# Antibody substitutions at the surface of an acyl-CoA thioesterase

A lone tryptophan, set in a strand among hydrophobic and acidic residues, distinguished the site studied here. The target was an acyl-CoA thioesterase from Ignavibacteria, and the binder was an antibody Fv with a heavy chain (HC) and a light chain (LC). All structures and outcomes below were computed, and none was tested experimentally.

Target sequence: MDTELTSLTPFEMIIPVEQEHIDQLNHVGNLIYVKWIQEAAINHWMTCAEPHLTETIAFVIARHEIDYKYSAKLGDTVVVKTWVGKTRKHLFERYTTIYRQSDSRVFVEALSLWCPIDIKTLSPMRPTEELISNWSVE

Starting design: VH: QVQLQQPGAELVKPGASVKLSCKASGYSLFAFIFNWVKQRPGQGLEWIGNINPLYDITHYNEKFKNKATLTVDTSSSTAYMQLSSLTSDDSAVYYCANGSIPFRYWGQGTLVTVSA VL: DIVMTQAAPSVPVTPGESVSISCRSSKSLVNSSGINDLYWFLQRPGQSPQLLIYRASDRASGVPDRFSGSGSGTAFTLRISRVEAEDVGVYYCLQSYDLPLTFGAGTKLELK

Predicted structure:
């Protein structure tokens, strides 16, 4: 059933834009895009990682670099597509693109840096070879 | 060894609010989403919403968005759900569930009875 | 909202027999990684729900191997081989593909 290396395959969430996403300017609020970027990353990890990893390792955000290219509006359906990049020391790169399902209009492009933490201590941890080989392209 | 501890019962009056607790034992549980589920007597399960304590992200079933408020207290390893403006329709058992696999661990449930 | 349908409200069974419980979704539950976002639970009388199966077919730790899940997309089955008295209760499916998460109405397993 599961394909090998689903961790290295792009992960997608499909989200209808609802009133709760809309700010006072009648478009999706900038913080909502940050929420979607993080949720897609977390869902990719929780869905595709083996239980022995998710039971011991969590990721916390160290940095987001976000380009807001176009505004989504009520009635749009967005695709939040996310995939892993390289590792920088202990930080894991992740790319995210958010676009309209109907015509592929790009709303957001992002690069995020995620830090693995030991769930028991809540402290940064040194990535294992298993973590790097399965959750990084380098 | 992992446990989610909920009080057994709460008796409340119509129009009041109640704050239900779900205390996690086992520190690893606090990195994972807490889900809350309602079950009326003799009826099925209904998802209320969830909260991710590590990222402070909440989701609500629209049906409960103006009824339930989800919070967490990291210092006590406790998740909370406040139910407001109680009516007889809110009389039910309320469960919390958690784990790296969602819904792996369940509390025993709190029976909320709304009685005039 | 995704509607989860358990067509049989109850299923009688004789101890030692095998039984299958069905769950259908109004929408495919296969995510972009090819994983089905479906759970099965047992709620015994007077008890909290207990997770049996996640990802449609993965058995939770501590669950006997007489419980197995199968299916994909919109149709799912929980099979219980050699039913025991402790298996009596209500079986629920749950989808976590879309918000809100939604349960089926439940299927009660009853011993004859």
């Amino acid at each position: 059933m599961d394909t090998e290396l689903t961790s290295l395959t792009p992960f997608e969430m499909i989200i209808p834009v609802e009133q709760e996403h809309i700010d006072q300017l009648n478009h999706v609020g900038n913080l909502i895009y940050v929420k979607w970027i993080q949720e897609a990353a977390i869902n990719h990890w929780m869905t595709c990682a083996e239980p022995h990893l998710t039971e011991t390792i969590a990721f916390v955000i160290a940095r987001h670099e976000i380009d807001y290219k176009y505004s989504a509006k009520l009635g749009d359906t967005v695709v939040v597509k996310t995939w892993v990049g390289k590792t920088r020391k202990h930080l894991f790169e992740r790319y995210t693109t958010i676009y309209r399902q109907s015509d592929s209009r790009v709303f957001v492009e992002a690069l995020s840096l995620w830090c693995p933490i030991d769930i028991k201590t809540l402290s940064p941890m040194r990535p294992t070879e298993e973590l790097i080989s399965n959750w990084s392209v380098e | 060894q992992v446990q989610l501890q909920q009080p057994g019962a709460e008796l409340v009056k119509p129009g009041a609010s109640v704050k239900l607790s779900c205390k996690a034992s086992g520190y690893s549980l606090f990195a994972f989403i807490f889900n809350w589920v309602k079950q009326r007597p003799g009826q099925g399960l209904e998802w209320i919403g969830n909260i991710n304590p590590l990222y402070d992200i909440t989701h609500y079933n629209e049906k409960f968005k103006n009824k339930a408020t989800l919070t967490v207290d990291t210092s006590s390893s406790t998740a909370y759900m406040q139910l407001s403006s109680l009516t007889s329709d809110d009389s039910a058992v309320y469960y919390c569930a958690n784990g790296s696999i969602p819904f792996r661990y369940w509390g025993q449930g709190t029976l909320v009875t709304v009685s005039a | 909202d995704i509607v989860m349908t358990q067509a049989a409200p109850s299923v009688p069974v004789t101890p030692g027999e095998s039984v299958s419980i069905s769950c259908r979704s109004s929408k495919s539950l296969v995510n972009s990684s090819g994983i089905n976002d479906l759970y099965w639970f047992l709620q015994r009388p007077g008890q909290s729900p207990q997770l049996l199966i996640y990802r449609a077919s993965d058995r939770a730790s501590g669950v006997p191997d007489r419980f197995s899940g199968s299916g994909s997309g919109t149709a799912f089955t929980l099979r219980i081989s050699r039913v025991e008295a402790e298996d009596v209760g209500v079986y629920y499916c749950l989808q976590s593909y879309d918000l809100p998460l939604t349960f089926g109405a439940g299927t009660k397993l009853e011993l004859k």

Numbering runs sequentially along each chain rather than following an antibody scheme, and residues without an HC or LC label belong to the target. In the starting model, HC Tyr55 lay against that tryptophan, Trp114. A script chose the substitutions, applying each set to the running best.

## LC P100R

LC Pro100, in CDR-L3, had no stable contact with the target. Following P100R, predicted affinity increased greatly over the starting design, and the variant became the running best.

The arginine formed a salt bridge with Glu18, while an unfavorable approach between HC Glu62 and Glu20 disappeared. Packing also grew at Phe11, Cys48 and Glu55. A long, positive side chain probably suited this acidic edge of the site.

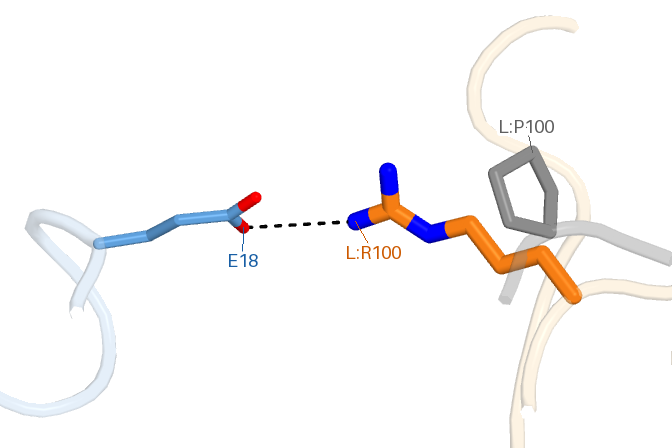
LC P100R near Glu18, with the old side chain in gray, the new one in orange and target residues in blue. Dashes in these pictures mark polar contacts in a single prediction; a bond that most other predictions lack is treated as absent in the text.

## LC I35V and LC L99D

LC Ile35, in CDR-L1, rested against Thr6, Thr47 and Cys48, and LC Leu99, in CDR-L3, grazed Glu39 and Asn43. With both substitutions included, the binder was predicted to track the running best closely, and the pair was not kept.

The valine retained only Thr47, and the aspartate placed a negative charge near Glu39. Both changes looked unfavorable, so the contacts did not explain the even result.

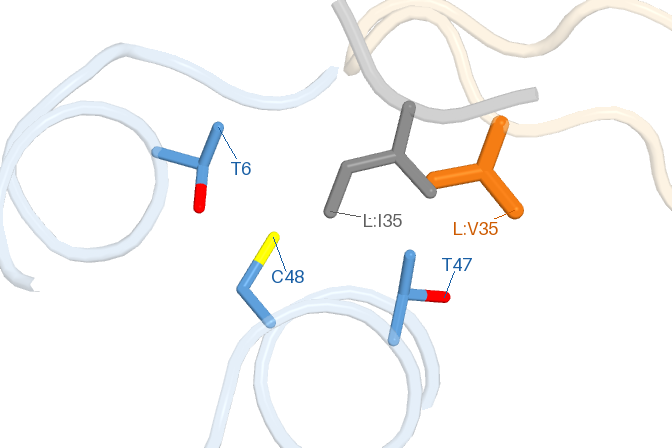
LC I35V with Thr6, Thr47 and Cys48.

## HC L54D

HC Leu54, in CDR-H2, made only glancing contact with Ala58. The L54D variant was predicted to bind far more weakly than the running best and was discarded.

It could not be placed reliably on the target. Aspartate may have been costly to bury beside a hydrophobic strand, or the leucine may have supported its own loop.

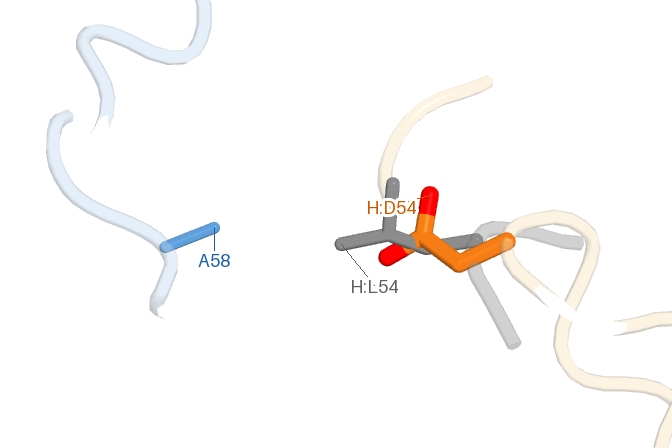
HC L54D near Ala58, with the variant laid onto the earlier design's pose.

## LC S32G

LC Ser32, in CDR-L1, hydrogen-bonded to the backbone of Pro10 and Glu12 and lay against Phe11 and Glu12. Modelled binding worsened with S32G, so the serine stayed.

Glycine merely brushed the stretch from Thr9 to Glu12, and a new hydrogen bond between HC Ser100 and Glu55 did not compensate. The serine hydroxyl had probably anchored the loop to exposed target backbone.

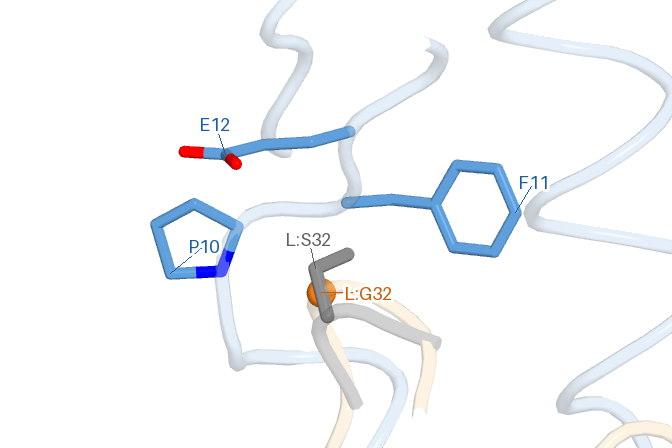
LC S32G with Pro10, Phe11 and Glu12.

## HC Y55I

HC Tyr55, in CDR-H2, contacted Ile42 and Trp114 and hydrogen-bonded to the backbone of Phe59. Carrying Y55I, the binder was essentially unchanged in predicted binding, and the tyrosine was retained.

Isoleucine gave up Trp114 and the hydrogen bond but settled against Gln38, Glu39 and Ile42, while HC Ile57 reached Lys35. The added helix contacts apparently offset the losses.

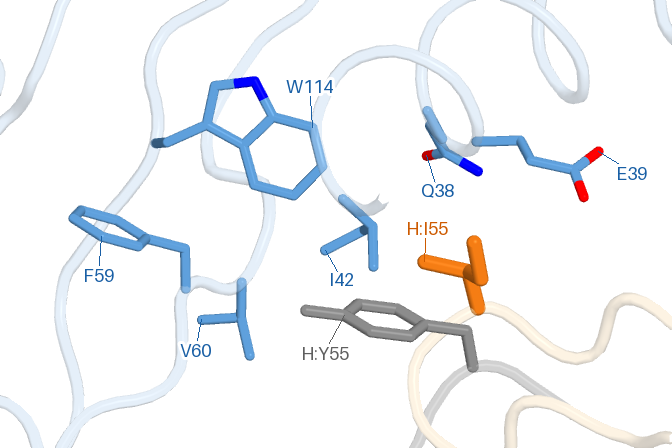
HC Y55I with Gln38, Glu39, Ile42, Phe59 and Trp114.

## LC N31D and LC R55M

LC Asn31, in CDR-L1, lay against Phe11, and LC Arg55, in CDR-L2, hydrogen-bonded to the backbone of Thr47 and Ala49. Under these substitutions, predicted affinity went down sharply, and neither was kept.

No dependable complex emerged. Methionine cannot reproduce arginine's hydrogen bonds, and aspartate would bring charge beside an aromatic ring, so either could have been responsible.

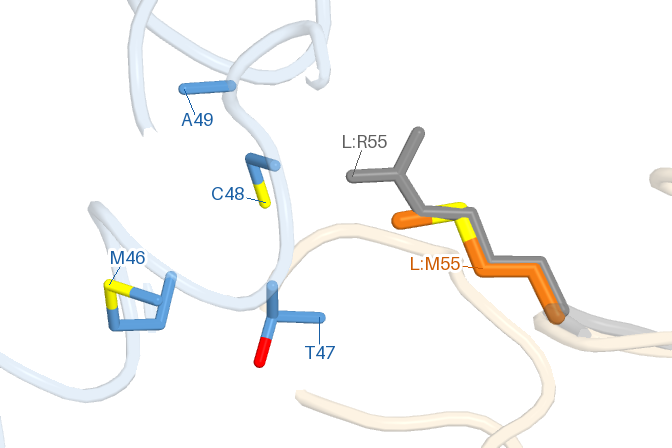
LC R55M near Met46, Thr47, Cys48 and Ala49, with the variant laid onto the earlier design's pose.

## LC S33P

LC Ser33, in CDR-L1, touched only Thr6. Following S33P, computed affinity increased, and this design became the running best.

Proline kept Thr6 and added Thr9, Phe11 and Cys48. Its nonpolar ring probably filled the space between them better than serine and may also have stiffened the loop.

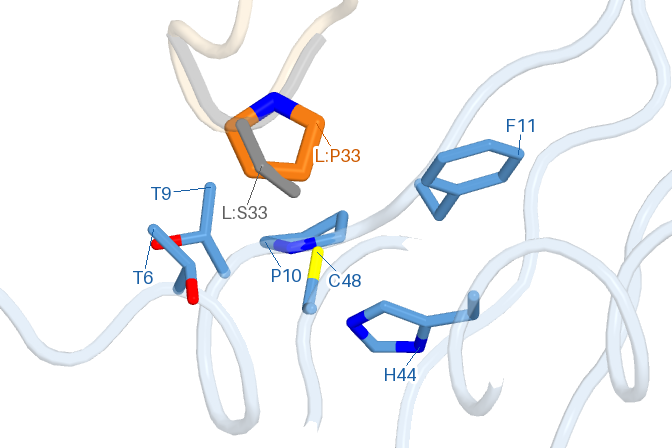
LC S33P with Thr6, Thr9, Phe11 and Cys48.

## HC F32I

HC Phe32, in CDR-H1, spanned Met46, Thr54, Glu55 and Ile119. With F32I, the binder was expected to underperform the running best, and the substitution was dropped.

Isoleucine held no lasting contact, and HC Tyr27 lost its contact with Lys120. Hydrophobicity alone was apparently insufficient, since the shorter, branched side chain lacked the ring's reach.

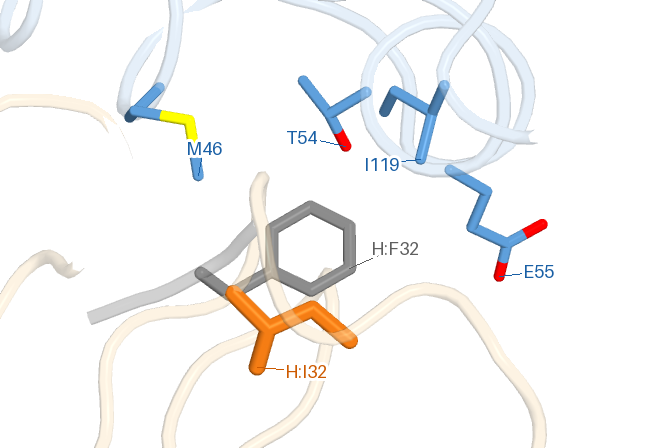
HC F32I with Met46, Thr54, Glu55 and Ile119.

## HC Y27W and LC R55Y

HC Tyr27, in CDR-H1, rested against Lys120, while LC Arg55 bonded to the backbone of Thr47 and Ala49. Against the running best, the double variant was predicted to bind far more weakly and was set aside.

Its position on the target was uncertain. Loss of the arginine's hydrogen bonds was again plausible, but the bulkier tryptophan could also have disturbed CDR-H1.

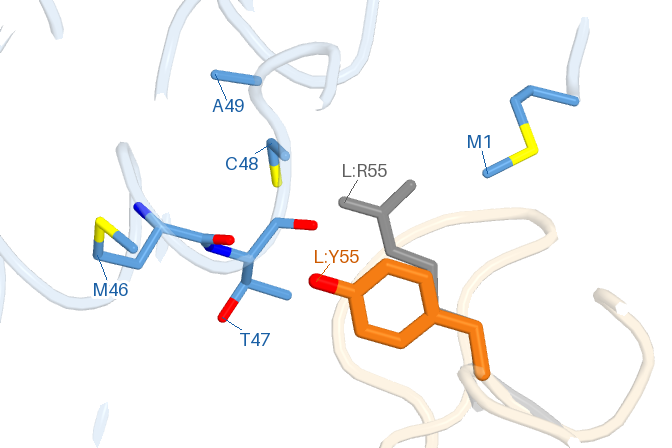
LC R55Y near Met46, Thr47, Cys48 and Ala49, with the variant laid onto the earlier design's pose.

## HC S100W

HC Ser100, in CDR-H3, sat against Thr54 and Glu55. Predicted binding worsened with S100W, leaving the running best in place.

Tryptophan kept Glu55 but traded Thr54 for Pro51. HC Phe30 gained Leu122 and HC Tyr27 lost Lys120, suggesting that the large ring shifted the heavy chain where serine had fitted closely.

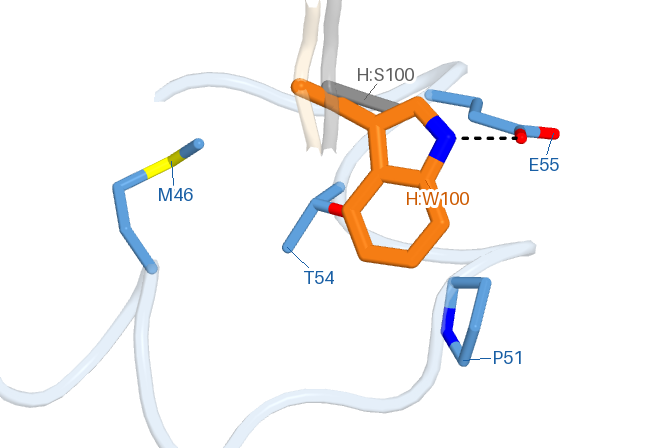
HC S100W with Met46, Pro51, Thr54 and Glu55.

## LC I35V

Here LC Ile35, which contacted Thr6, Thr47 and Cys48, was changed alone. Carrying I35V, the binder was about level with the running best in modelled binding, and isoleucine remained.

Valine kept only Thr6, but LC Arg55 gained a bond to the Met46 backbone and LC Leu99 reached Ile15, perhaps in compensation. The contact between HC Tyr27 and Lys120 also vanished, suggesting that it was dispensable.

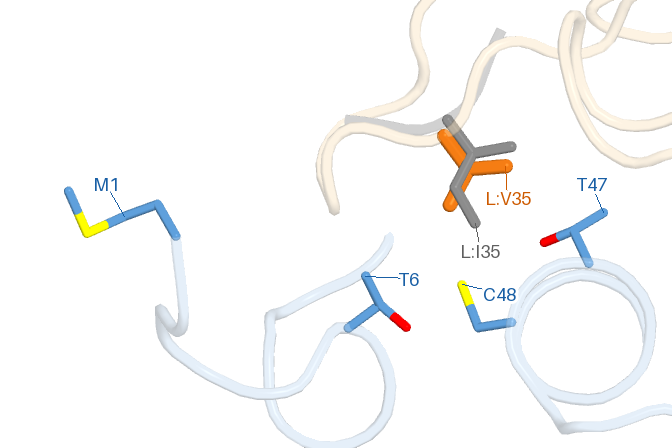
LC I35V with Met1, Thr6, Thr47 and Cys48.

## HC Y27F and LC L99N

HC Tyr27 contacted Lys120, and LC Leu99 lightly touched Met13, Ile15, Glu39 and Asn43. Under this pair, computed affinity went down steeply, and both substitutions were discarded.

The model found no convincing binding arrangement. The earlier contacts did not explain this, because the Lys120 contact had seemed dispensable and LC position 99 had tolerated aspartate in another pair.

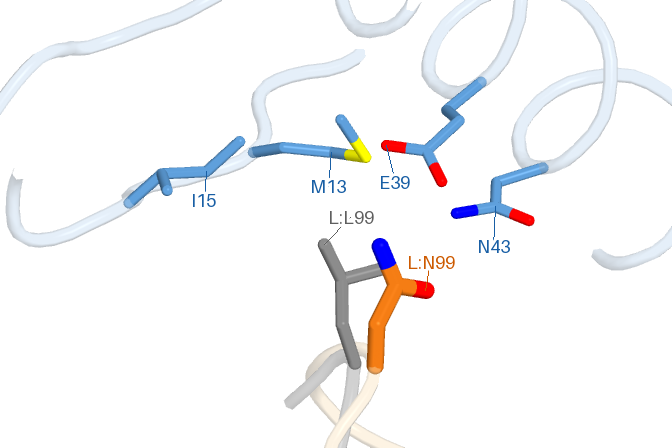
LC L99N near Met13, Ile15, Glu39 and Asn43, with the variant laid onto the earlier design's pose.

## HC A31F and HC I57F

HC Ala31, in CDR-H1, touched Ile119, and HC Ile57, in CDR-H2, touched Glu39. Following the two substitutions, predicted affinity increased, and both were carried forward into a new running best.

HC Phe31 covered Ala58, Ile119 and Leu122, while HC Phe57 lay along Lys35, Gln38 and Glu39. The rings probably buried more surface, one on a hydrophobic patch and the other across the aliphatic parts of polar side chains. Their separate contributions were not established.

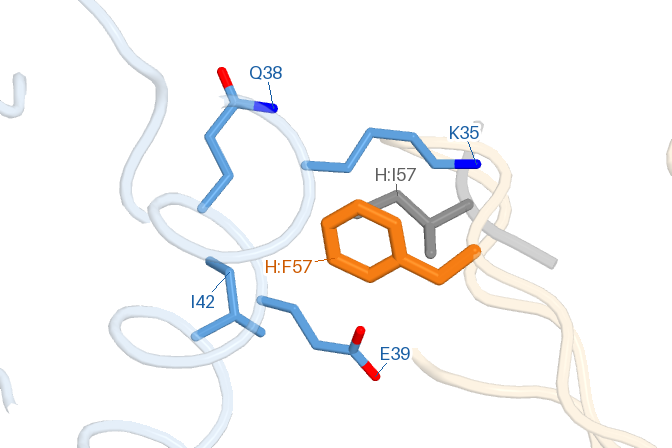
HC I57F with Lys35, Gln38, Glu39 and Ile42.

## LC N31H and LC I35V

LC Asn31 now only skimmed Phe11 and Thr47, while LC Ile35 contacted Thr6, Thr47 and Cys48. With both substitutions, the binder was predicted to fall far short of the running best, and the pair was rejected.

Histidine lay against Phe11 and valine kept only Thr6. LC Ser32 lost its bond to Glu12, and LC Pro33 lost Thr6. Since I35V alone had been tolerated earlier, displacement of the loop by histidine was the likelier cause.

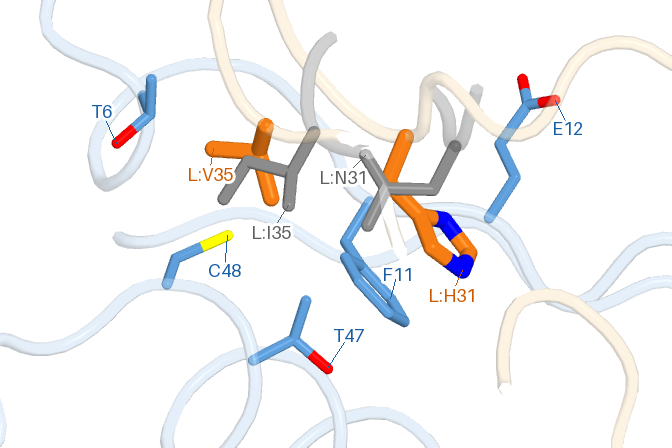
LC I35V and LC N31H with Thr6, Phe11, Glu12, Thr47 and Cys48.

## HC L29F and LC I35V

HC Leu29, in CDR-H1, had no persistent target contact, whereas LC Ile35 met Thr6, Thr47 and Cys48. The variant and the running best were predicted to bind about equally, so neither substitution was adopted.

The phenylalanine also stayed clear of the target. Valine again kept only Thr6, and new LC Arg55 contacts with the Met46 backbone and Cys48 may have covered the loss.

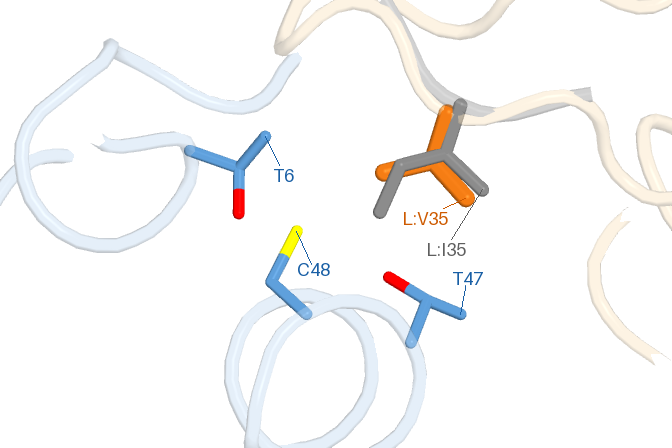
LC I35V with Thr6, Thr47 and Cys48.

## LC S32T and LC Y97F

LC Ser32 bonded to the backbone of Pro10 and Glu12, while LC Tyr97, in CDR-L3, had no stable contact. Modelled binding held with this pair, which was not carried forward.

Threonine lost the Pro10 bond but preserved the bond and packing at Glu12, and the phenylalanine remained off the interface. Set beside the glycine result, this suggested that the hydroxyl mattered.

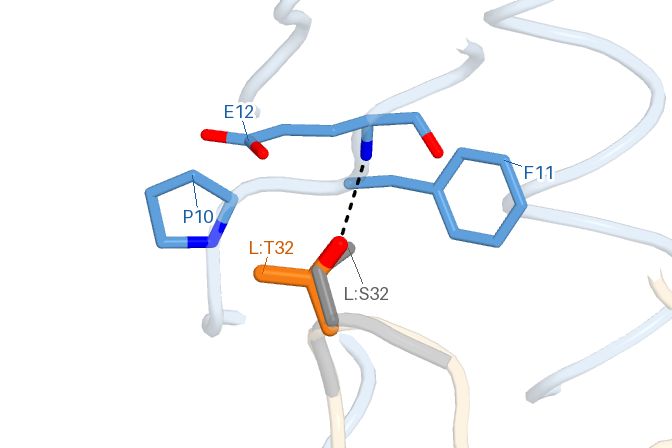
LC S32T with Pro10, Phe11 and Glu12.

## LC Y54L and LC R55A

LC Tyr54, a framework residue, grazed Pro51, and LC Arg55 bonded to the backbone of Thr47 and Ala49. Carrying both substitutions, the binder was impaired in predicted binding, and the running best stood.

Neither new residue kept a regular contact. The arginine's hydrogen bonds were probably the greater loss, although it was never replaced alone.

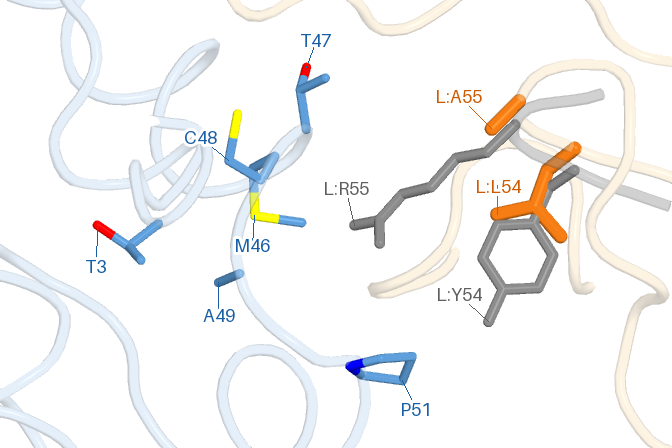
LC R55A and LC Y54L with Thr47, Cys48, Ala49 and Pro51.

## The overall best design

The best design combined LC P100R, LC S33P, HC A31F and HC I57F. It was predicted to bind far better than the starting design, with a confidently modelled interface.

Final design: VH: QVQLQQPGAELVKPGASVKLSCKASGYSLFFFIFNWVKQRPGQGLEWIGNINPLYDFTHYNEKFKNKATLTVDTSSSTAYMQLSSLTSDDSAVYYCANGSIPFRYWGQGTLVTVSA VL: DIVMTQAAPSVPVTPGESVSISCRSSKSLVNSPGINDLYWFLQRPGQSPQLLIYRASDRASGVPDRFSGSGSGTAFTLRISRVEAEDVGVYYCLQSYDLRLTFGAGTKLELK

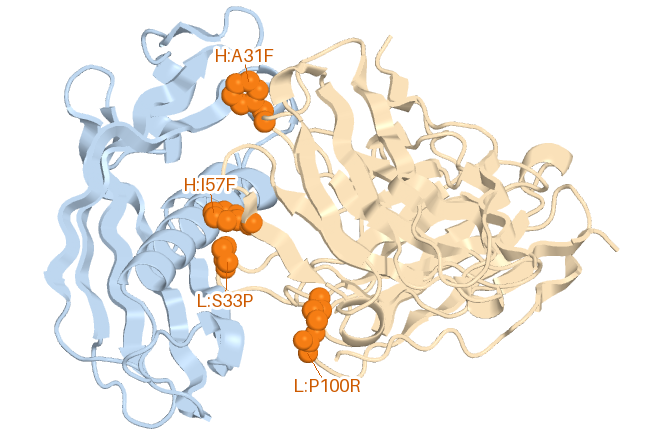
The whole final complex, with the target in pale blue, the binder in pale orange and side chains that differ from the start as orange spheres.

## What the predictions favored

On the heavy chain, the predictions favored an aromatic ring at HC 32, against Met46 and Ile119. Phenylalanines at HC 31 and HC 57, tested only together, extended coverage to the Ala58, Ile119 and Leu122 patch and the helix bearing Lys35. HC 55 accepted tyrosine or isoleucine against Ile42, while leucine was preferred at HC 54 and a small residue at HC 100.

On the light chain, they favored a hydroxyl at LC 32 for the Glu12 backbone, proline at LC 33 beside Phe11, isoleucine or valine at LC 35, and probably arginine at LC 55 for the backbone of Thr47 and Ala49. Arginine at LC 100 gave the largest predicted gain. In the final model, however, the salt bridges to Glu18 and Glu20 came from framework HC Lys65, so positive charge near this edge may have mattered more than any particular pairing.

The substitutions to avoid were aspartate at HC 54, isoleucine at HC 32, tryptophan at HC 100 and glycine at LC 32. Every design that altered HC Tyr27, LC Asn31 or LC Arg55 also lost predicted affinity, but these positions were changed only in pairs, which made the case against altering them less certain.